# Side-chain preferences of a minibinder against a Penicillium MAPEG protein

The target was a membrane-associated, eicosanoid/glutathione metabolism (MAPEG) protein from Penicillium.

Target sequence: MSALLTTLGLRAAPGQVAANHASALLVVNWFFAYILTSPRGAKIRLGLDHNVNPREDLTTYGEAAVQSGKITRRALDQLKRQTSAHANVQEGFTLFVAAILVSLYAGLPNETINTIGVWYSVSRVAYHLFYVKIETHSLSFLRSAAWWSGNISCLYALVQASKKL

Starting sequence of the 67-residue minibinder: YSEDEDDEAFIRYMASQFAALASLFGEEEAKLIAELGAFYMRVFGDLSDDQVERFLRRFERFLEELQ

Co-folded model of the target and the binder:
Amino acid sequence: MSALLTTLGLRAAPGQVAANHASALLVVNWFFAYILTSPRGAKIRLGLDHNVNPREDLTTYGEAAVQSGKITRRALDQLKRQTSAHANVQEGFTLFVAAILVSLYAGLPNETINTIGVWYSVSRVAYHLFYVKIETHSLSFLRSAAWWSGNISCLYALVQASKKL
Amino acid sequence: YSEDEDDEAFIRYMASQFAALASLFGEEEAKLIAELGAFYMRVFGDLSDDQVERFLRRFERFLEELQ
């Protein structure tokens, strides 16, 4: 694993140019935003996956499951937070797509593009975990910090690209 | 309806999704995706070490089926 930084393209091997991972970063972040953060897996785990009207599954079927004792209120609340975080990550993916495409067009170094992509990816994973797993109000600022770290990565990319356009 | 059956359904579903992603890449990238998937299942999914091991076996089987 001494080559992990080189594999991620965060630094080049001696005498070489770092690989461009922009397309892979877009695919992985699409998977994160649309598949991985989806509440579908959590619904399956709770026995709530009826697959017909997802918006009503949390209200109608989720409340019934809590009242009957099938699931806890805490589990339903976590599922609701996951659903909200998923929507936010989907909406935020557009900024990432723009940041990567503009950076490619402007000719930013491959190491810079890969660094921005890894930075964004870590930030969105942290955001998702903090939004879904943190239950205390006093720690809610961690969600905002993680979210804005991801936004800053994209804005940094766009500002750097503007210097070359 | 046991919680074990629901957990196994969850493990199977998630393993299929990560395997589908891994199938788009080469073998080195697929190993990284497996490690990231295991991390996600342990941290977000609160899975035990044994459950993570079952996730990885399911992932490998699904990935082989996709090739």

All structures and binding effects described here were predicted by computation, and none was measured.

## The second helix and the contact with target G41 and R45

The binder substitutions L32I and F44A together likely made binding neither tighter nor looser, and the starting design remained the incumbent. Position 32 only grazed the target before and after. F44 had rested against target Q82, H128, L129 and V132, with a backbone hydrogen bond to K133, whereas alanine kept only marginal contact. Binder Y40 gained packing and a hydrogen bond with target H128, which may have compensated.

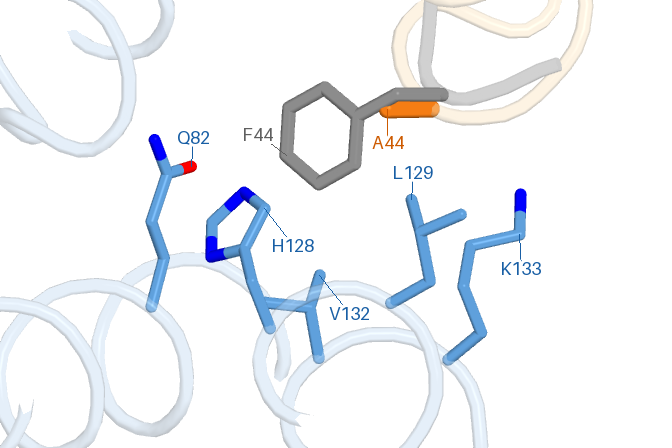
F44A beside target Q82, H128, L129, V132 and K133, with the old side chain gray, the new one orange and target residues blue. Here and below, any dashes link polar atoms that lie close in one sampled model; the description keeps to bonds found in a majority of the models.

The F10E design was predicted to be strongly detrimental. Glutamate, on the first helix, still lay against target G41 and R45 and added a salt bridge to R45, but binder V43 and F44 lost some packing. The charge pair was apparently a poor exchange for a broad aromatic surface.

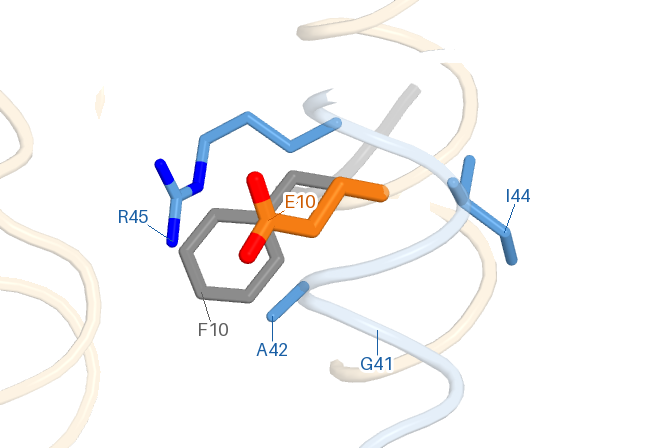
F10E beside target G41, A42, I44 and R45.

In the design combining Y40W and D46G, the modelled interaction was weakened. Tryptophan gave up the tyrosine's hydrogen bond to the backbone of target L36 but spread across F32, L36 and H128. Glycine, in the loop after the second helix, removed a salt bridge to target K133. This design could not separate the two effects.

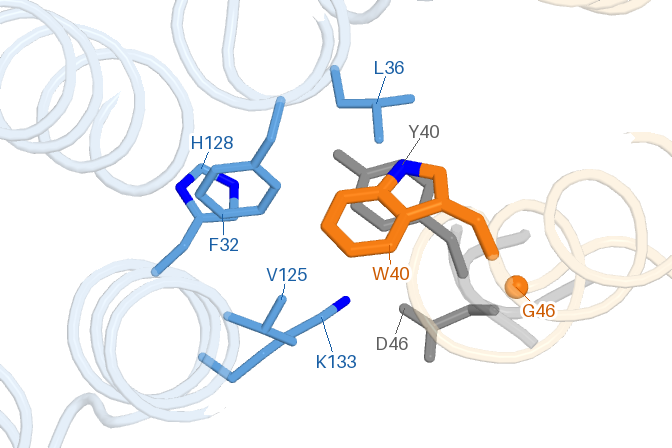
Y40W and D46G with target F32, L36, V125, H128 and K133.

When the binder was modified through F39W, its predicted affinity rose. Phenylalanine at this second-helix position had made no consistent contact, whereas the larger indole reached target V125, plausibly burying more nonpolar surface. This design became the incumbent.

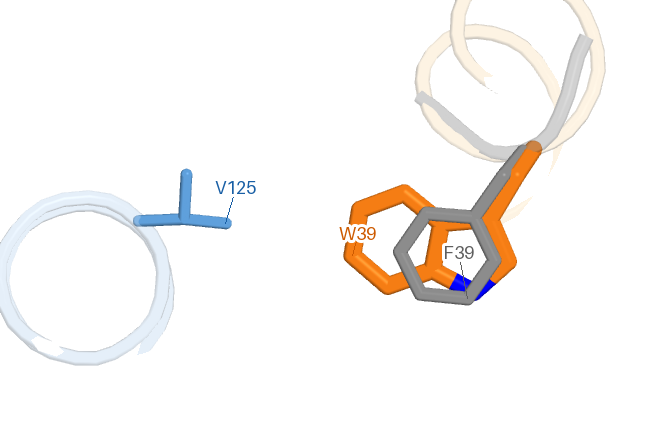
F39W beside target V125.

F44R likely made the binder looser than the new incumbent. Arginine stayed against target L129 and hydrogen-bonded to the backbone of L36, but surrendered the contacts with H128, V132 and K133. Binder W39 also lost touch with target V125. A charged group seemed ill suited to this partly hydrophobic patch, even with a hydrogen-bonding partner.

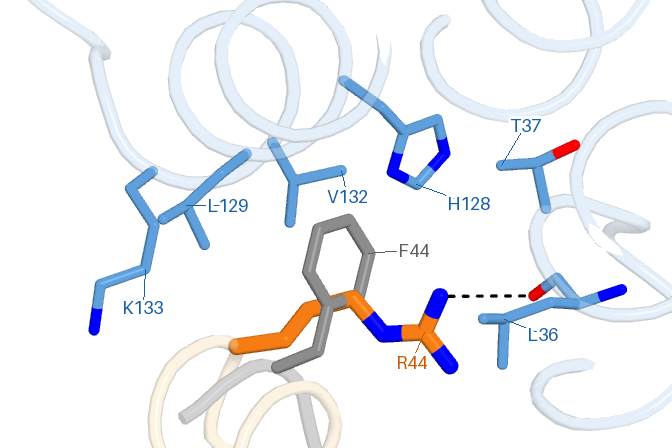
F44R among target L36, H128, L129, V132 and K133.

For F10Q, the computed verdict was strongly detrimental. Phenylalanine had covered target G41 and R45, but the glutamine design could not be placed reliably on the target, leaving no new contacts to interpret.

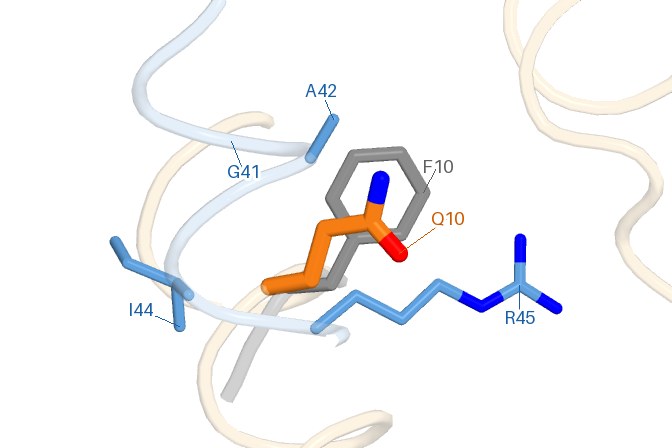
F10Q with target G41, A42, I44 and R45.

In the F44S design, the predicted interaction was greatly weakened. Serine only brushed target L129 and K133, abandoning the surface that the ring had covered, and binder W39 again left target V125. Size alone seemed an incomplete explanation, since alanine had been tolerated. Polarity may have mattered, although the alanine design also carried L32I and lacked W39.

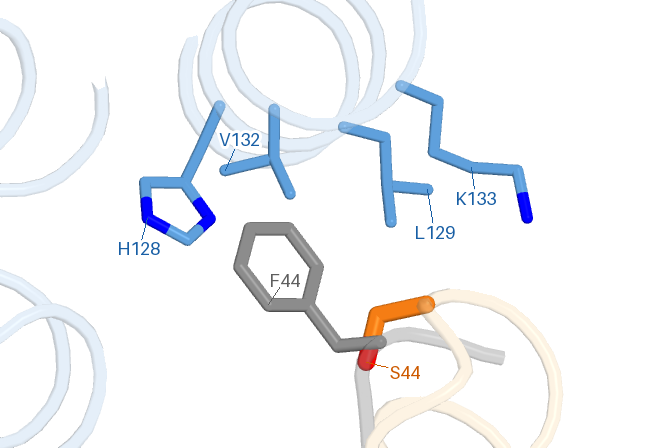
F44S beside target H128, L129, V132 and K133.

## The first helix and the loop facing target K133

With A9L and D46A, the binder's expected affinity fell sharply. Leucine made no lasting contact where alanine had grazed target I44, and position 46 lost its salt bridge to target K133. The binder also shifted, drawing its D6 and F10 away from target R45. The missing charge pair was a plausible cause, though not isolated here.

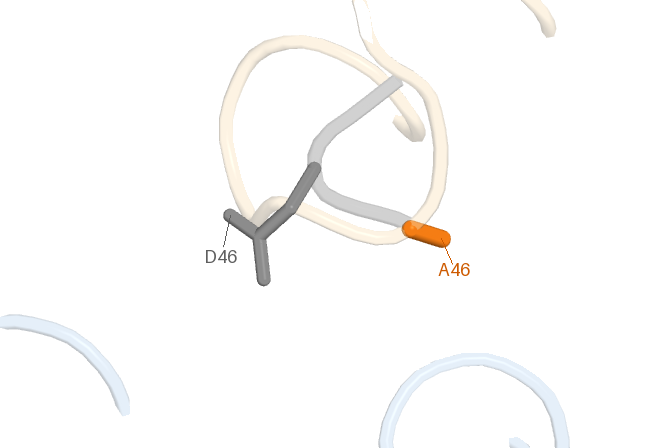
D46A with the old binder laid onto the new pose, where no target residue is near enough to be drawn.

Y13L and Q17F together likely produced a far looser binder. Y13 had lain across target R40, G41 and I44, whereas leucine scarcely reached I44. Phenylalanine at position 17 met the same target residues as glutamine, F31 and I35. The contacts pointed towards the loss of tyrosine without excluding a cost at position 17.

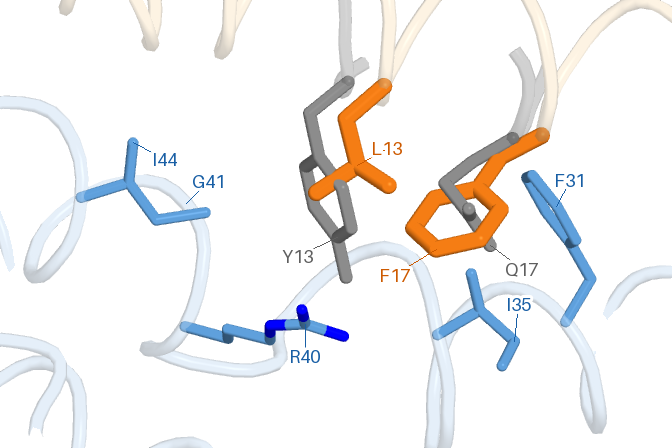
Y13L and Q17F with target F31, I35, R40, G41 and I44.

The D46Y design was computed to be strongly detrimental. Tyrosine exchanged the salt bridge with target K133 for a backbone hydrogen bond to target R45, while binder F25, W39 and V43 also lost contacts. As a lone substitution, it gave more direct support for an acidic side chain opposite the target's lysine.

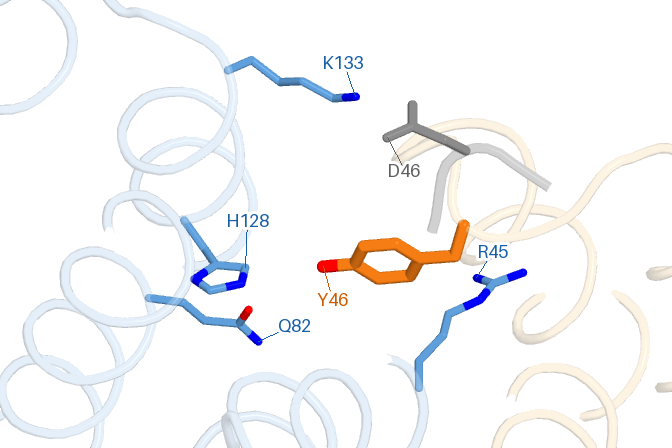
D46Y with target R45, Q82, H128 and K133.

## The surfaces around target L36 and R45

In the design pairing D6Y with Y40W, the predicted interaction was strengthened, and both substitutions passed into the incumbent. Y6, on the first helix, kept the contact with target R45 and extended to G47. W40 lost the hydrogen bond to the backbone of target L36 but nestled among F32, L36, H128 and L129, a largely nonpolar setting suited to an indole. Neither substitution could be credited alone, but the result suggested that D46G had burdened the earlier W40 design.

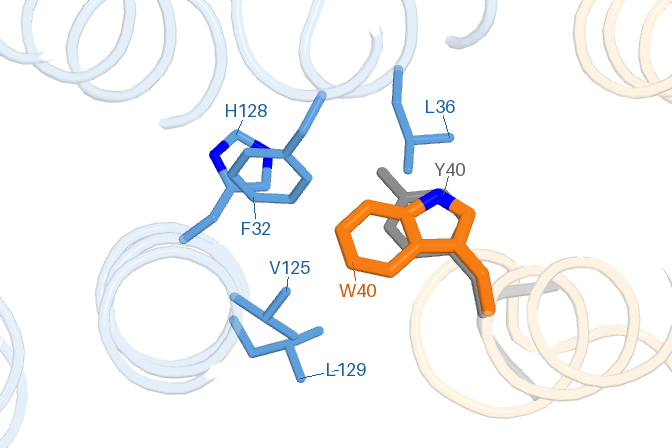
Y40W among target F32, L36, V125, H128 and L129.

On introduction of F10L and D46S, modelled affinity fell steeply. Leucine retained the contacts with target G41 and R45, while serine lost the salt bridge to target K133. Both positions had already proved sensitive on their own, so either could have been responsible.

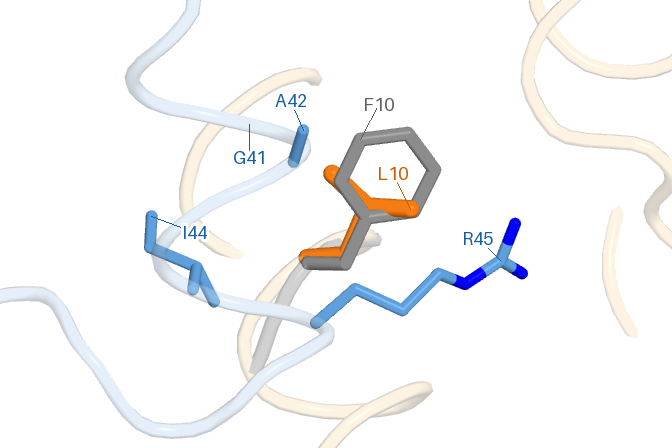
F10L beside target G41, A42, I44 and R45.

Y6R and F18M likely made the binder tighter, and this design became the incumbent. R6 gave up target G47 but stayed against R45 and hydrogen-bonded to its backbone, an interaction available despite their like charges. M18 kept the contact with target F31 and lost that with L36. The new hydrogen bond may have helped, as may methionine's flexibility, but their contributions were not separated.

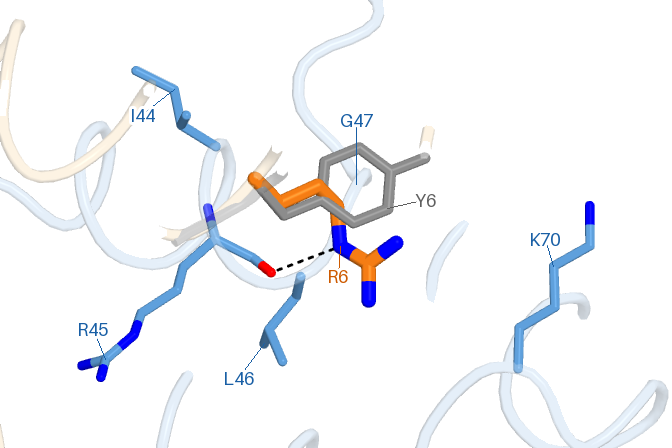
Y6R near target I44, R45, L46 and G47.

The design carrying Q17M and F44R was predicted to be strongly detrimental. Methionine preserved the contacts with target F31 and I35. Arginine hydrogen-bonded to target H128 and the L36 backbone but lost the ring's packing against Q82, H128 and V132, and binder Y13 withdrew from target G41 and I44. Added hydrogen bonds again appeared unable to replace aromatic packing.

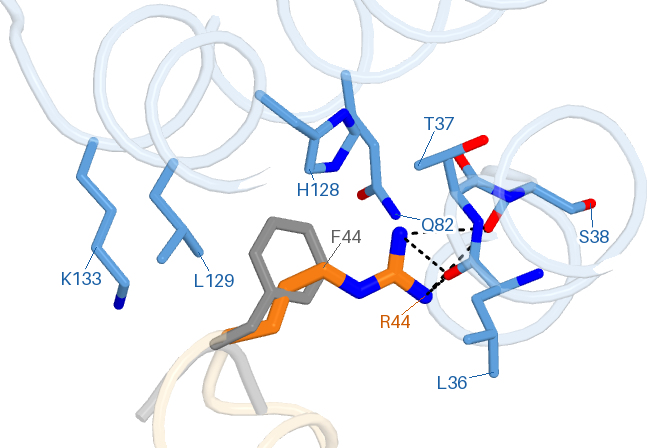
F44R among target L36, Q82, H128, L129 and K133.

## The target surface from A24 to R45

In the A9F design, the computed interaction was preserved, and the incumbent was retained. Phenylalanine, like alanine, only skimmed target I44, suggesting that position 9 lay too far towards the edge for a ring to help.

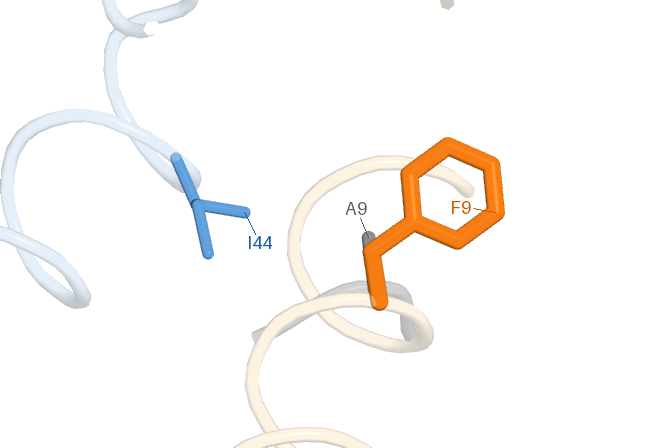
A9F beside target I44.

When the binder was modified through D7Q and F44R, its predicted affinity dropped sharply. Neutral glutamine lost the salt bridge between binder D7 and target R45. Arginine once more traded much of the ring's packing for hydrogen bonds to target L36 and H128. Because F44R had been unfavorable alone, the cost of D7Q remained uncertain.

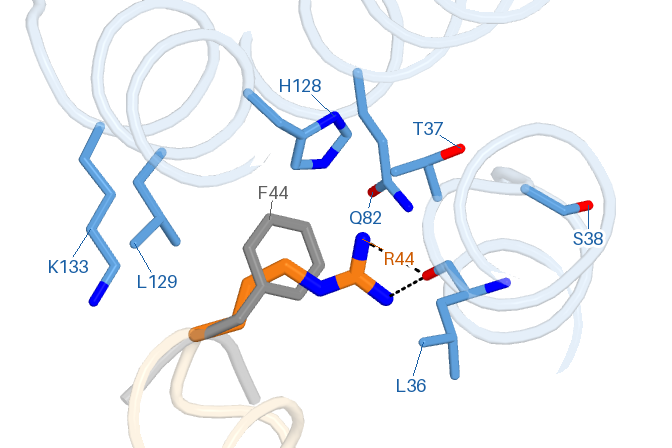
F44R with target L36, S38, Q82, H128, L129 and K133.

A9R with L21F likely gave a looser binder. R9 settled against target I44, and F21 reached beyond target F31 to V27 and V28. However, binder F25 lost its contacts with target A24 and V27, and binder Q17 left target F31. The larger ring may have gained its surface by displacing its neighbors, although an effect of R9 could not be excluded.

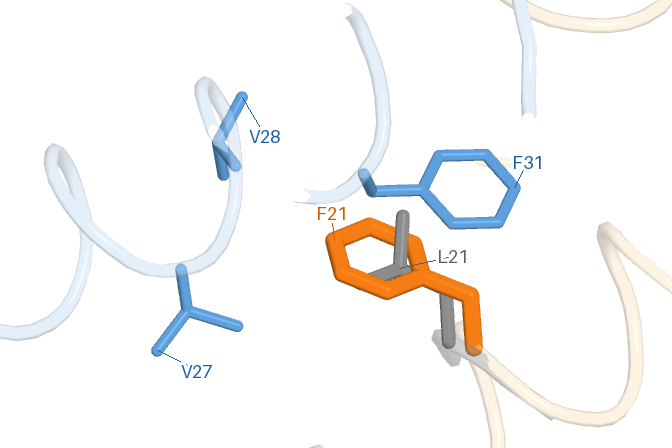
L21F beside target V27, V28 and F31.

For F10I, the modelled verdict was strongly detrimental. Isoleucine kept target G41 and R45 and added I44, but binder Y13 lost its hold on target R40, G41 and I44. Taken with the other replacements at position 10, this suggested that hydrophobicity was insufficient and that a flat ring best fitted the surface left open by the target's glycine.

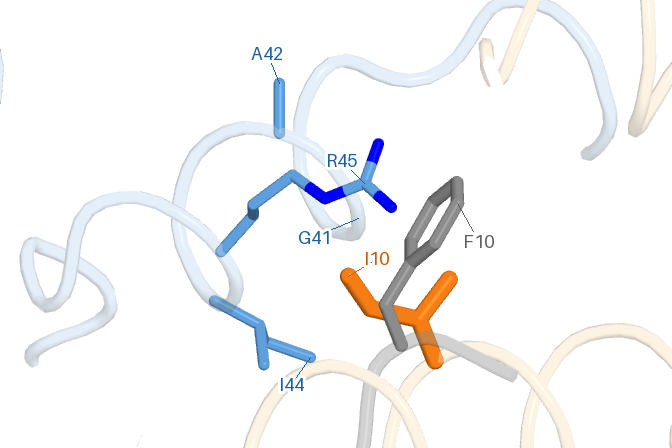
F10I beside target G41, A42, I44 and R45.

In the G45Y design, the predicted interaction was essentially unchanged, and the incumbent stood. Tyrosine, at the end of the second helix, retained the backbone hydrogen bond to target R45, leaned against A42 and hydrogen-bonded to Q82. The contacts did not explain why these additions brought no gain.

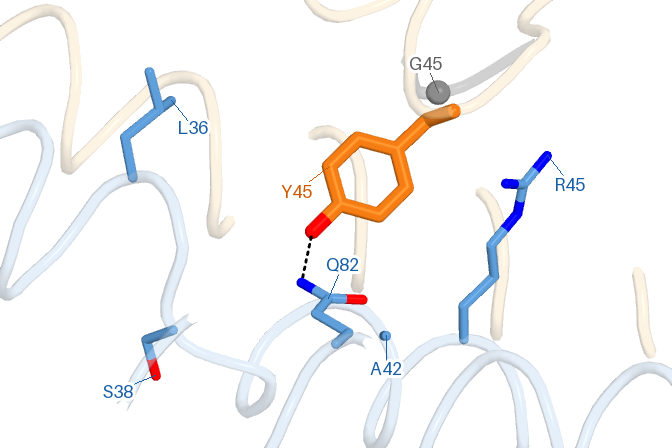
G45Y among target L36, S38, A42, R45 and Q82.

## The interface as a whole

The best design overall carried D6R (by way of D6Y), F18M, F39W and Y40W. It was predicted to bind far better than the starting design, and its interface was modelled with confidence.

Final sequence: YSEDERDEAFIRYMASQMAALASLFGEEEAKLIAELGAWWMRVFGDLSDDQVERFLRRFERFLEELQ

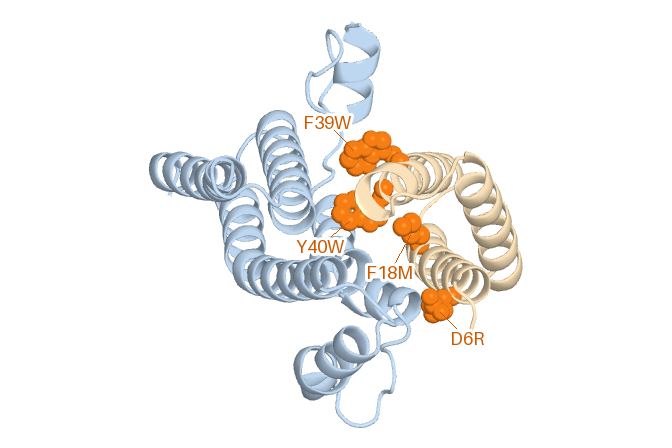
The whole final complex, with the target pale blue, the binder pale orange and side chains differing from the start as orange spheres.

The predictions favored aromatic packing from both helices, flanked by acidic residues facing the target's positive charges. The clearest preferences were for binder F10 over target G41 and R45, binder W39 against target V125, and binder D46 paired with target K133. Binder F44 suited the patch around target L129 and V132, although alanine was tolerated in one setting.

Evidence from paired substitutions was less decisive. It favored binder W40 beside target F32 and L36, binder R6 and D7 at target R45, binder Y13 across target R40, G41 and I44, and binder M18 and L21 against target F31. Extra bulk at binder positions 9 and 45 offered no predicted benefit. The changes to avoid were replacing F10 with a polar or aliphatic residue, placing a polar or charged side chain at binder position 44, and removing the charge of D46, even when the replacement offered a new hydrogen bond or salt bridge.